# Mutating an antibody Fv against ESAT-6

The target was ESAT-6, a type VII secretion system protein from Actinomycetes: MTTPAELDAKAARLREIASDLRKEATAVTGLLSGVKDLHDDQTWQGPVATEFSGTLTGWKSRIDGAQQAILDAAATFDKDANNLETQAGDQRREEKDKEEKEKGPK

The starting design was an antibody Fv: VH: EVQLVQSGAEVKKPGSSVKVSCKASGYLVFFSRIHWVRQAPGQGLEWIGEIGALSGDTNYNQKFKDRATLTVDKSTSTAYMELSSLRSEDTAVYYCAREDIRRGPPGGLDIWGQGTLVTVSS VL: DIQMTQSPSSVSASVGDRVTITCKASQGILGFLAWYQQKPGKSPKLLIYADHNLQSGVPSRFSDSGSGTDFTLTISSLQPEDFATYFCQQTQSKPYTFGGGTKVEIK

Binder residues carry H: (heavy chain) or L: (light chain), target residues have no prefix, and numbering is sequential along each chain. All structures and outcomes were computed, and none was tested experimentally.

The site was largely helical. The light chain lay near the basic K10 and R13, while the heavy chain covered a charged cluster (D20, K23, E24) and nonpolar residues including I17, V28, A66, I70 and F77. Each variant was built from, and compared with, the best so far: the working design.

## Design 1: L:T91→D

L:T91 made a backbone hydrogen bond with R13. With aspartate there, the Fv was predicted to bind more strongly, and it became the working design. The bond persisted and H:P106 gained contact with F77. Negative charge near R13 might seem helpful, but no salt bridge appeared, and the cause remained unclear.

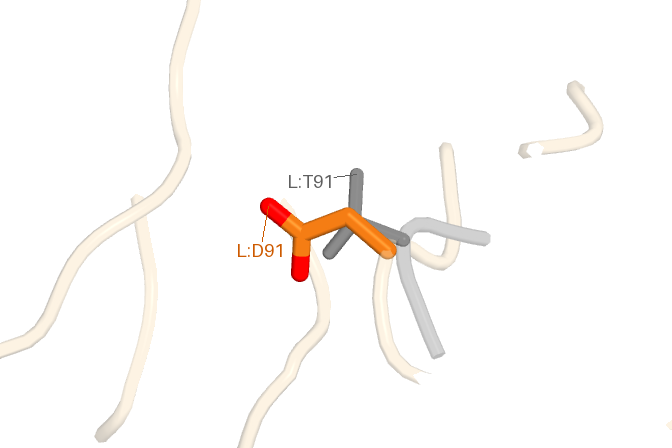
L:T91→D, with no target residue near enough to draw; close-ups show old side chains gray, new ones orange and target residues blue. Each close-up shows one of several predicted models, with close polar atoms joined by dashes; the text goes by what most predictions agree on, which may be fewer bonds.

## Design 2: H:D57→R and L:Q92→F

H:D57 paired with K23 but sat near the like-charged D20, while L:Q92 grazed A9 and R13. The computed consequence was a gain in binding, and both mutations were kept. H:R57 formed salt bridges with D20 and E24, and L:F92 lay against K10 and R13. Arginine plausibly suited the acids despite nearby K23, though either mutation could have contributed.

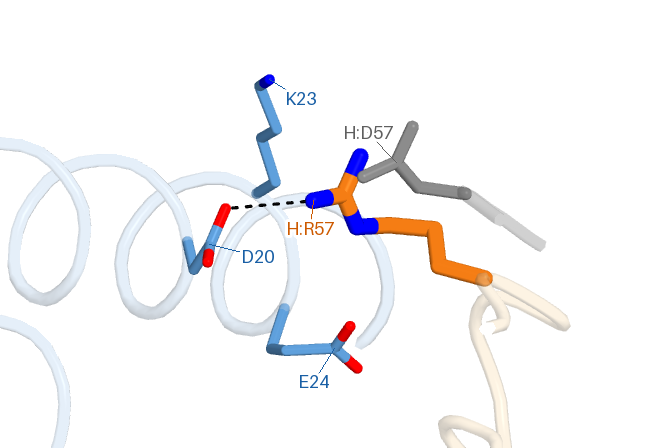
H:D57→R beside D20, K23 and E24.

## Design 3: H:R57→D

This reversal removed the arginine bridging D20 and E24 while retaining L:F92. Predicted affinity fell, so arginine stayed. The aspartate again paired with K23 and faced D20. This isolated change suggested that complementing the acids was worth more than pairing with the lysine.

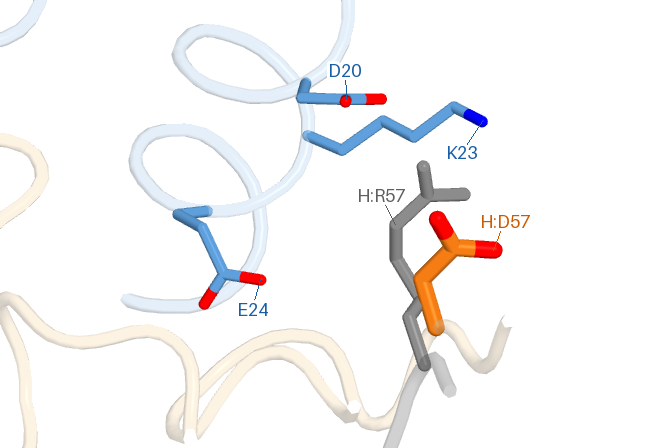
H:R57→D beside D20, K23 and E24.

## Design 4: H:F31→G and H:R102→K

H:F31 rested on V28, I63 and A66, and H:R102 on A66 and I70. The variant was expected to bind less strongly and was dropped. In a shifted pose, glycine only brushed I70, while lysine met A69 and I70. Losing the ring's nonpolar cover was a likely cost, although it was not tested alone.

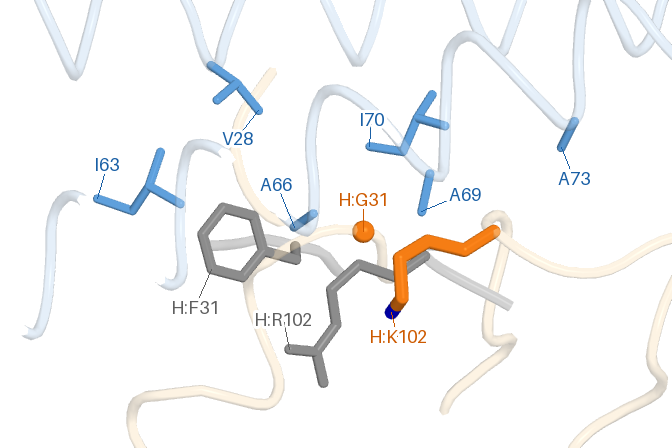
H:F31→G and H:R102→K among V28, I63, A66, A69, I70 and A73.

## Design 5: H:A53→L and H:R57→D

H:A53 had no lasting target contact, whereas H:R57 bridged D20 and E24. The pair made little difference to modelled binding, and the working design stood. Leucine found no steady partner, and aspartate returned to K23. Leucine may have indirectly offset the cost of losing arginine, but its contacts did not show how.

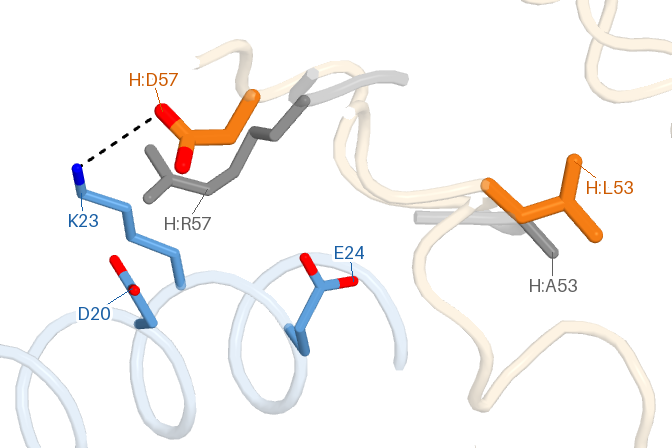
H:A53→L and H:R57→D with D20, K23 and E24.

## Design 6: H:Y27→N and H:P106→M

H:Y27 touched E51, F52 and R62, and H:P106 touched I17. Predicted affinity rose, and both mutations entered the working design. Asparagine barely reached R62, while methionine spanned I17 and F77. The pose shifted, taking H:F30 from P47 onto W59, I63 and A66. Either that nonpolar seating or methionine's longer reach could have helped.

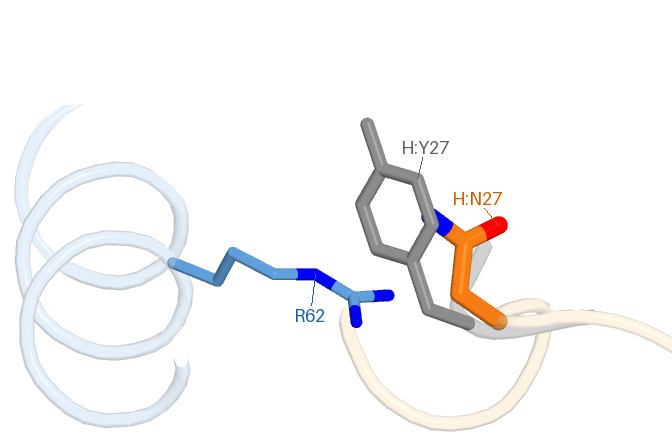
H:Y27→N near R62, with the old binder laid onto the new pose.

## Design 7: H:R57→Y and H:R103→P

H:R57 paired with D20 and E24, while H:R103 skimmed F77. The variant was predicted to bind far less strongly and was discarded. The pose moved, with tyrosine hydrogen-bonding to K23 and proline touching A69. The lost salt bridges, proline's constraint on the loop, or both may have been responsible.

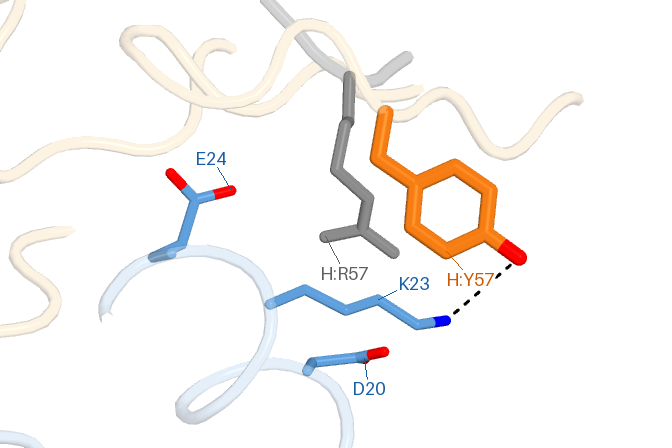
H:R57→Y beside D20, K23 and E24.

## Design 8: L:F92→D

L:F92 lay against R13 and made a backbone hydrogen bond with it. Aspartate left computed binding about the same and was not adopted. The ring's packing disappeared, as did the L:Y96 hydrogen bond to R13, but the backbone bond survived. The ring therefore seemed dispensable.

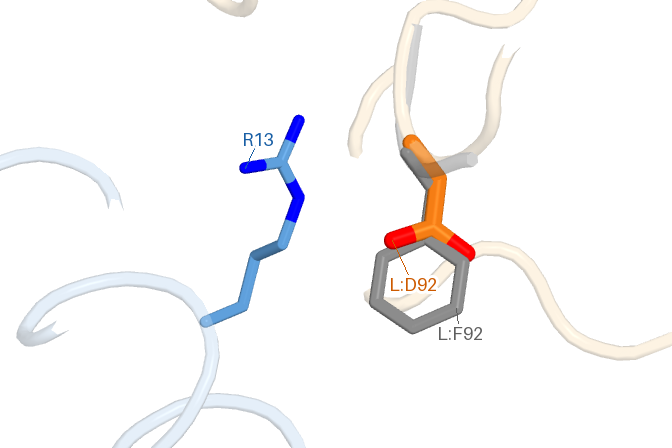
L:F92→D beside R13.

## Design 9: L:D91→L

By now L:D91 scarcely touched R13. Leucine brought no clear change in predicted affinity, so aspartate remained. The new side chain was equally peripheral, which argued against negative charge being essential here.

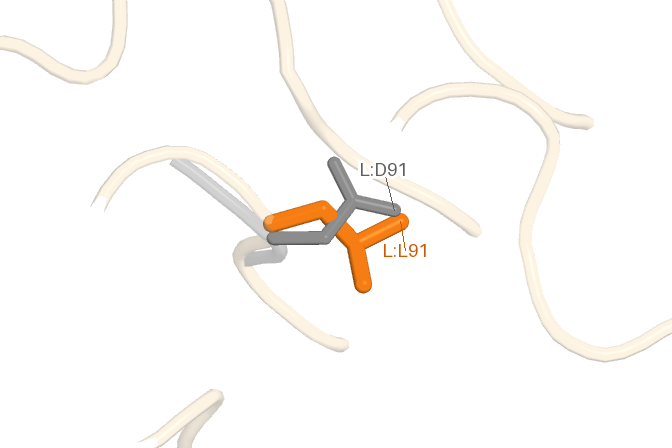
L:D91→L, with no target residue close enough to draw.

## Design 10: H:F30→L and L:L30→R

H:F30 nestled against L31, W59, I63 and A66, and L:L30 against E6, A9 and K10. The variant was expected to bind far more weakly and was rejected. It could not be placed reliably, so its contacts were unknown. Reduced nonpolar packing and repulsion between arginine and K10 were both possible causes.

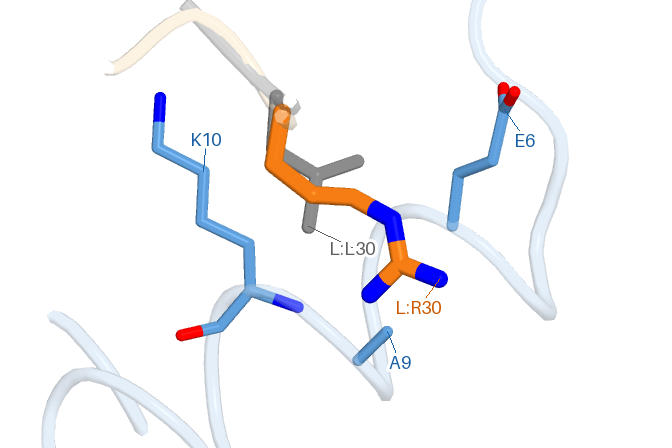
L:L30→R near E6, A9 and K10, with the variant laid onto the earlier pose.

## Design 11: H:L54→I and H:S55→R

H:L54 touched V28 and L31, and H:S55 hydrogen-bonded to E24. Modelled binding was about the same, and neither mutation was kept. Isoleucine met E24, A27 and V28. H:R55 took over the salt bridges to D20 and E24 from H:R57, so the extra arginine apparently relocated an existing interaction.

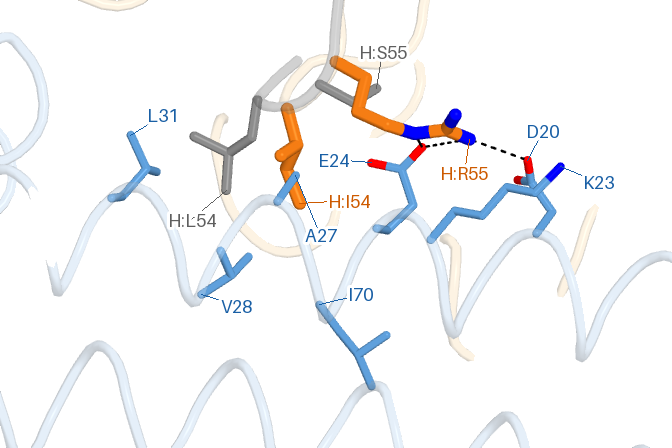
H:L54→I and H:S55→R with residues including D20, K23, E24, A27 and V28.

## Design 12: H:R102→Y and L:Y96→R

H:R102 lightly touched A69, A73 and F77, while L:Y96 hydrogen-bonded to R13. Predicted affinity dropped sharply, and the working design stayed. H:Y102 settled on A69, and L:R96 brought positive charge close to R13. Repulsion was a plausible explanation, though the heavy-chain mutation could have shared the blame.

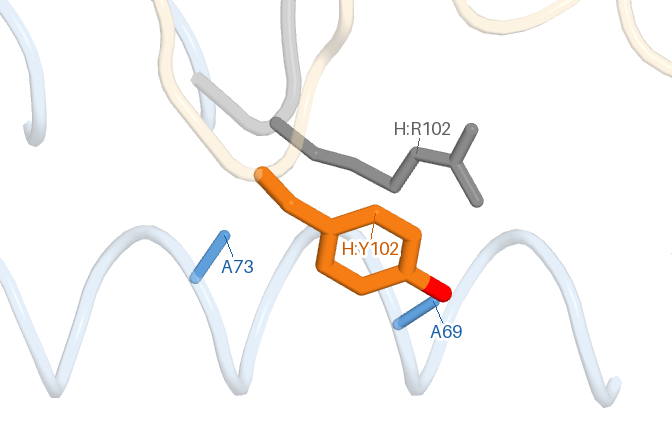
H:R102→Y beside A69 and A73.

## Design 13: L:F92→V

Valine replaced the ring resting on R13. The variant was predicted to bind about as strongly, and phenylalanine was retained. Like aspartate, valine preserved the backbone hydrogen bond to R13, an interaction that seemed indifferent to the side chain.

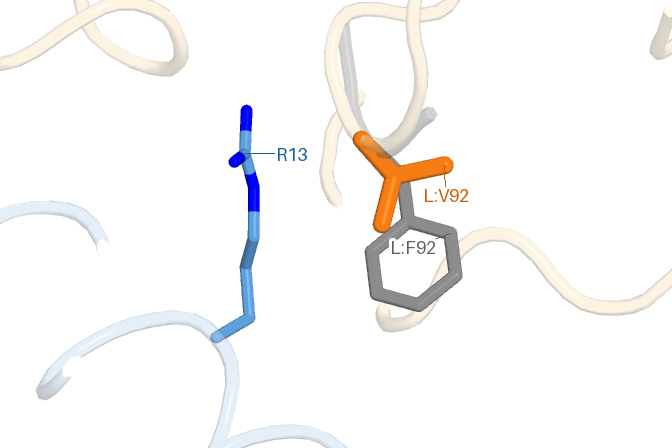
L:F92→V beside R13.

## Design 14: H:F30→L and L:L30→D

H:F30 covered the patch around W59, and L:L30 covered E6, A9 and K10. The computed result was weaker binding, so the pair was set aside. H:L30 reached only A66, and L:D30 only K10. Packing thinned at both positions, and either loss could have mattered.

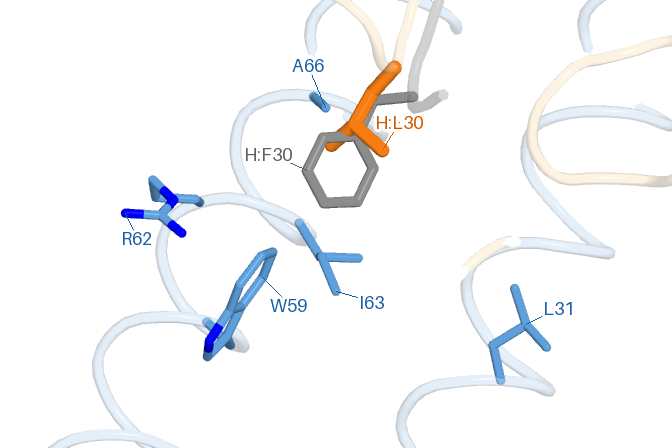
H:F30→L among L31, W59, R62, I63 and A66.

## Design 15: H:F30→S and H:G104→M

H:F30 occupied its nonpolar patch, while H:G104 grazed I17 and F77. The variant showed a large loss in predicted affinity and was dropped. No dependable pose emerged. Small, polar serine probably suited the patch poorly, and methionine may have crowded its loop or removed flexibility that glycine supplied.

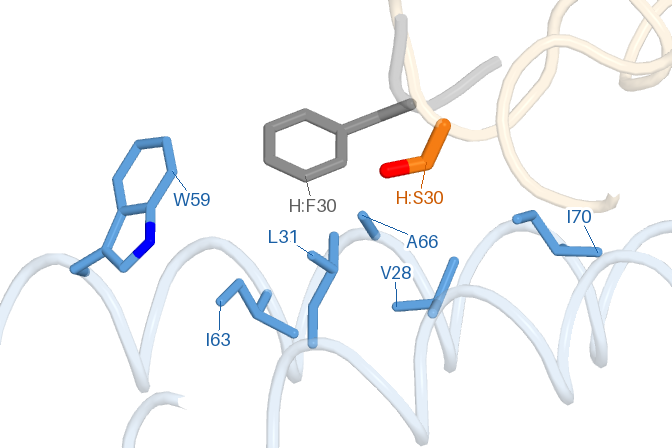
H:F30→S near L31, W59, I63 and A66, with the variant laid onto the earlier pose.

## Design 16: L:F32→K

L:F32 lay against K10 and R13. The lysine variant was expected to bind far less strongly and was not kept. Its placement was uncertain, but the loss belonged to this mutation alone. A ring can pack along the carbon stems of basic side chains, whereas lysine probably repelled their charged tips.

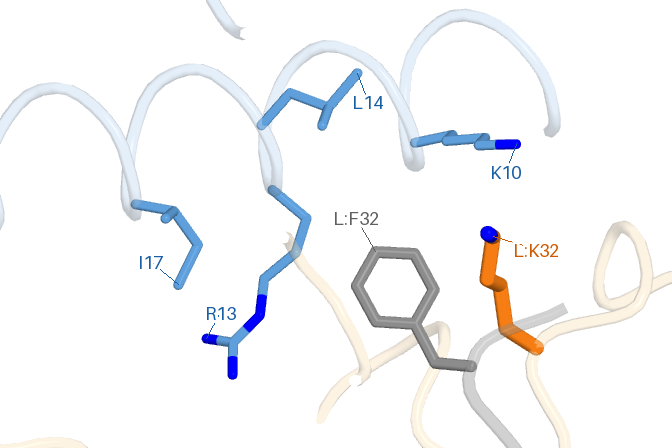
L:F32→K with K10, R13, L14 and I17.

## Design 17: H:L54→F and H:R57→E

H:L54 contacted V28 and L31, and H:R57 bridged D20 and E24. Modelled binding weakened, leaving the working design unchanged. Phenylalanine covered A27, V28 and L31, while glutamate paired with K23 but approached D20. The resemblance to design 3 pointed toward charge mismatch, although phenylalanine's effect was not isolated.

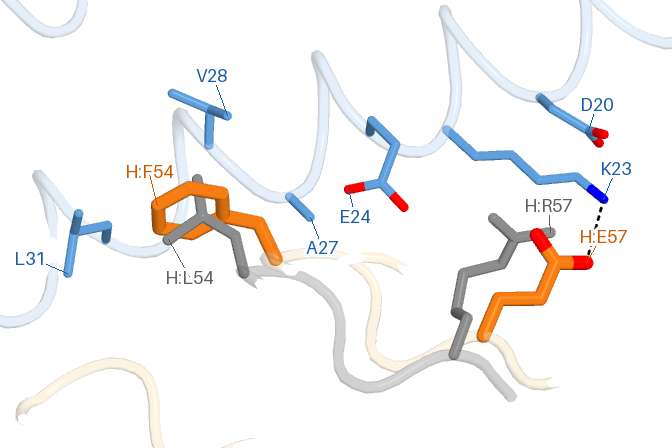
H:L54→F and H:R57→E with D20, K23, E24, A27, V28 and L31.

## The final design

Design 6 was the best overall: VH: EVQLVQSGAEVKKPGSSVKVSCKASGNLVFFSRIHWVRQAPGQGLEWIGEIGALSGRTNYNQKFKDRATLTVDKSTSTAYMELSSLRSEDTAVYYCAREDIRRGPMGGLDIWGQGTLVTVSS VL: DIQMTQSPSSVSASVGDRVTITCKASQGILGFLAWYQQKPGKSPKLLIYADHNLQSGVPSRFSDSGSGTDFTLTISSLQPEDFATYFCQQDFSKPYTFGGGTKVEIK

It carried H:Y27→N, H:D57→R, H:P106→M, L:T91→D and L:Q92→F. Its predicted binding was far better than the starting design's, and its interface was modelled with moderate confidence.

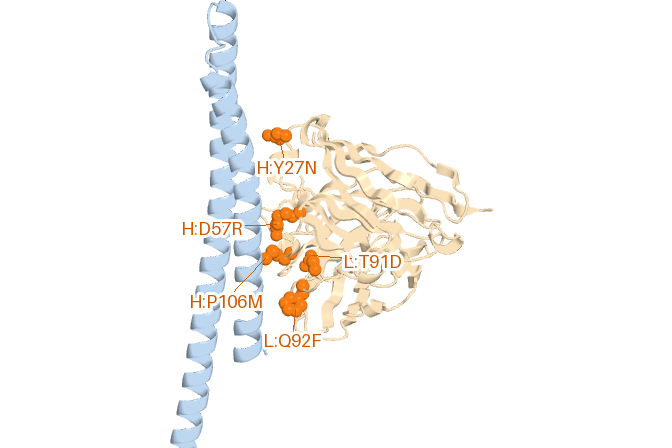
The final complex, with the target pale blue, the binder pale orange and side chains that differ from the start as orange spheres.

## What this target wanted from a binder

The predictions favored large nonpolar side chains on the target's hydrophobic surface: H:F30 against L31, W59 and I63, H:F31 against A66, A69 and I70, and H:M106 across I17 and F77. That evidence came entirely from paired mutations.

Single mutations supported an aromatic ring at L:32, against K10 and R13, and arginine at H:57, facing D20 and E24. L:91 accepted aspartate or leucine, and L:92 tolerated varied side chains while keeping its backbone bond.

The predictions disfavored lysine at L:32 and, less certainly, arginine at L:30 or L:96, all close to the target's basic residues. They also ran against designs that shrank H:F30 or H:F31, and usually against an acid at H:57.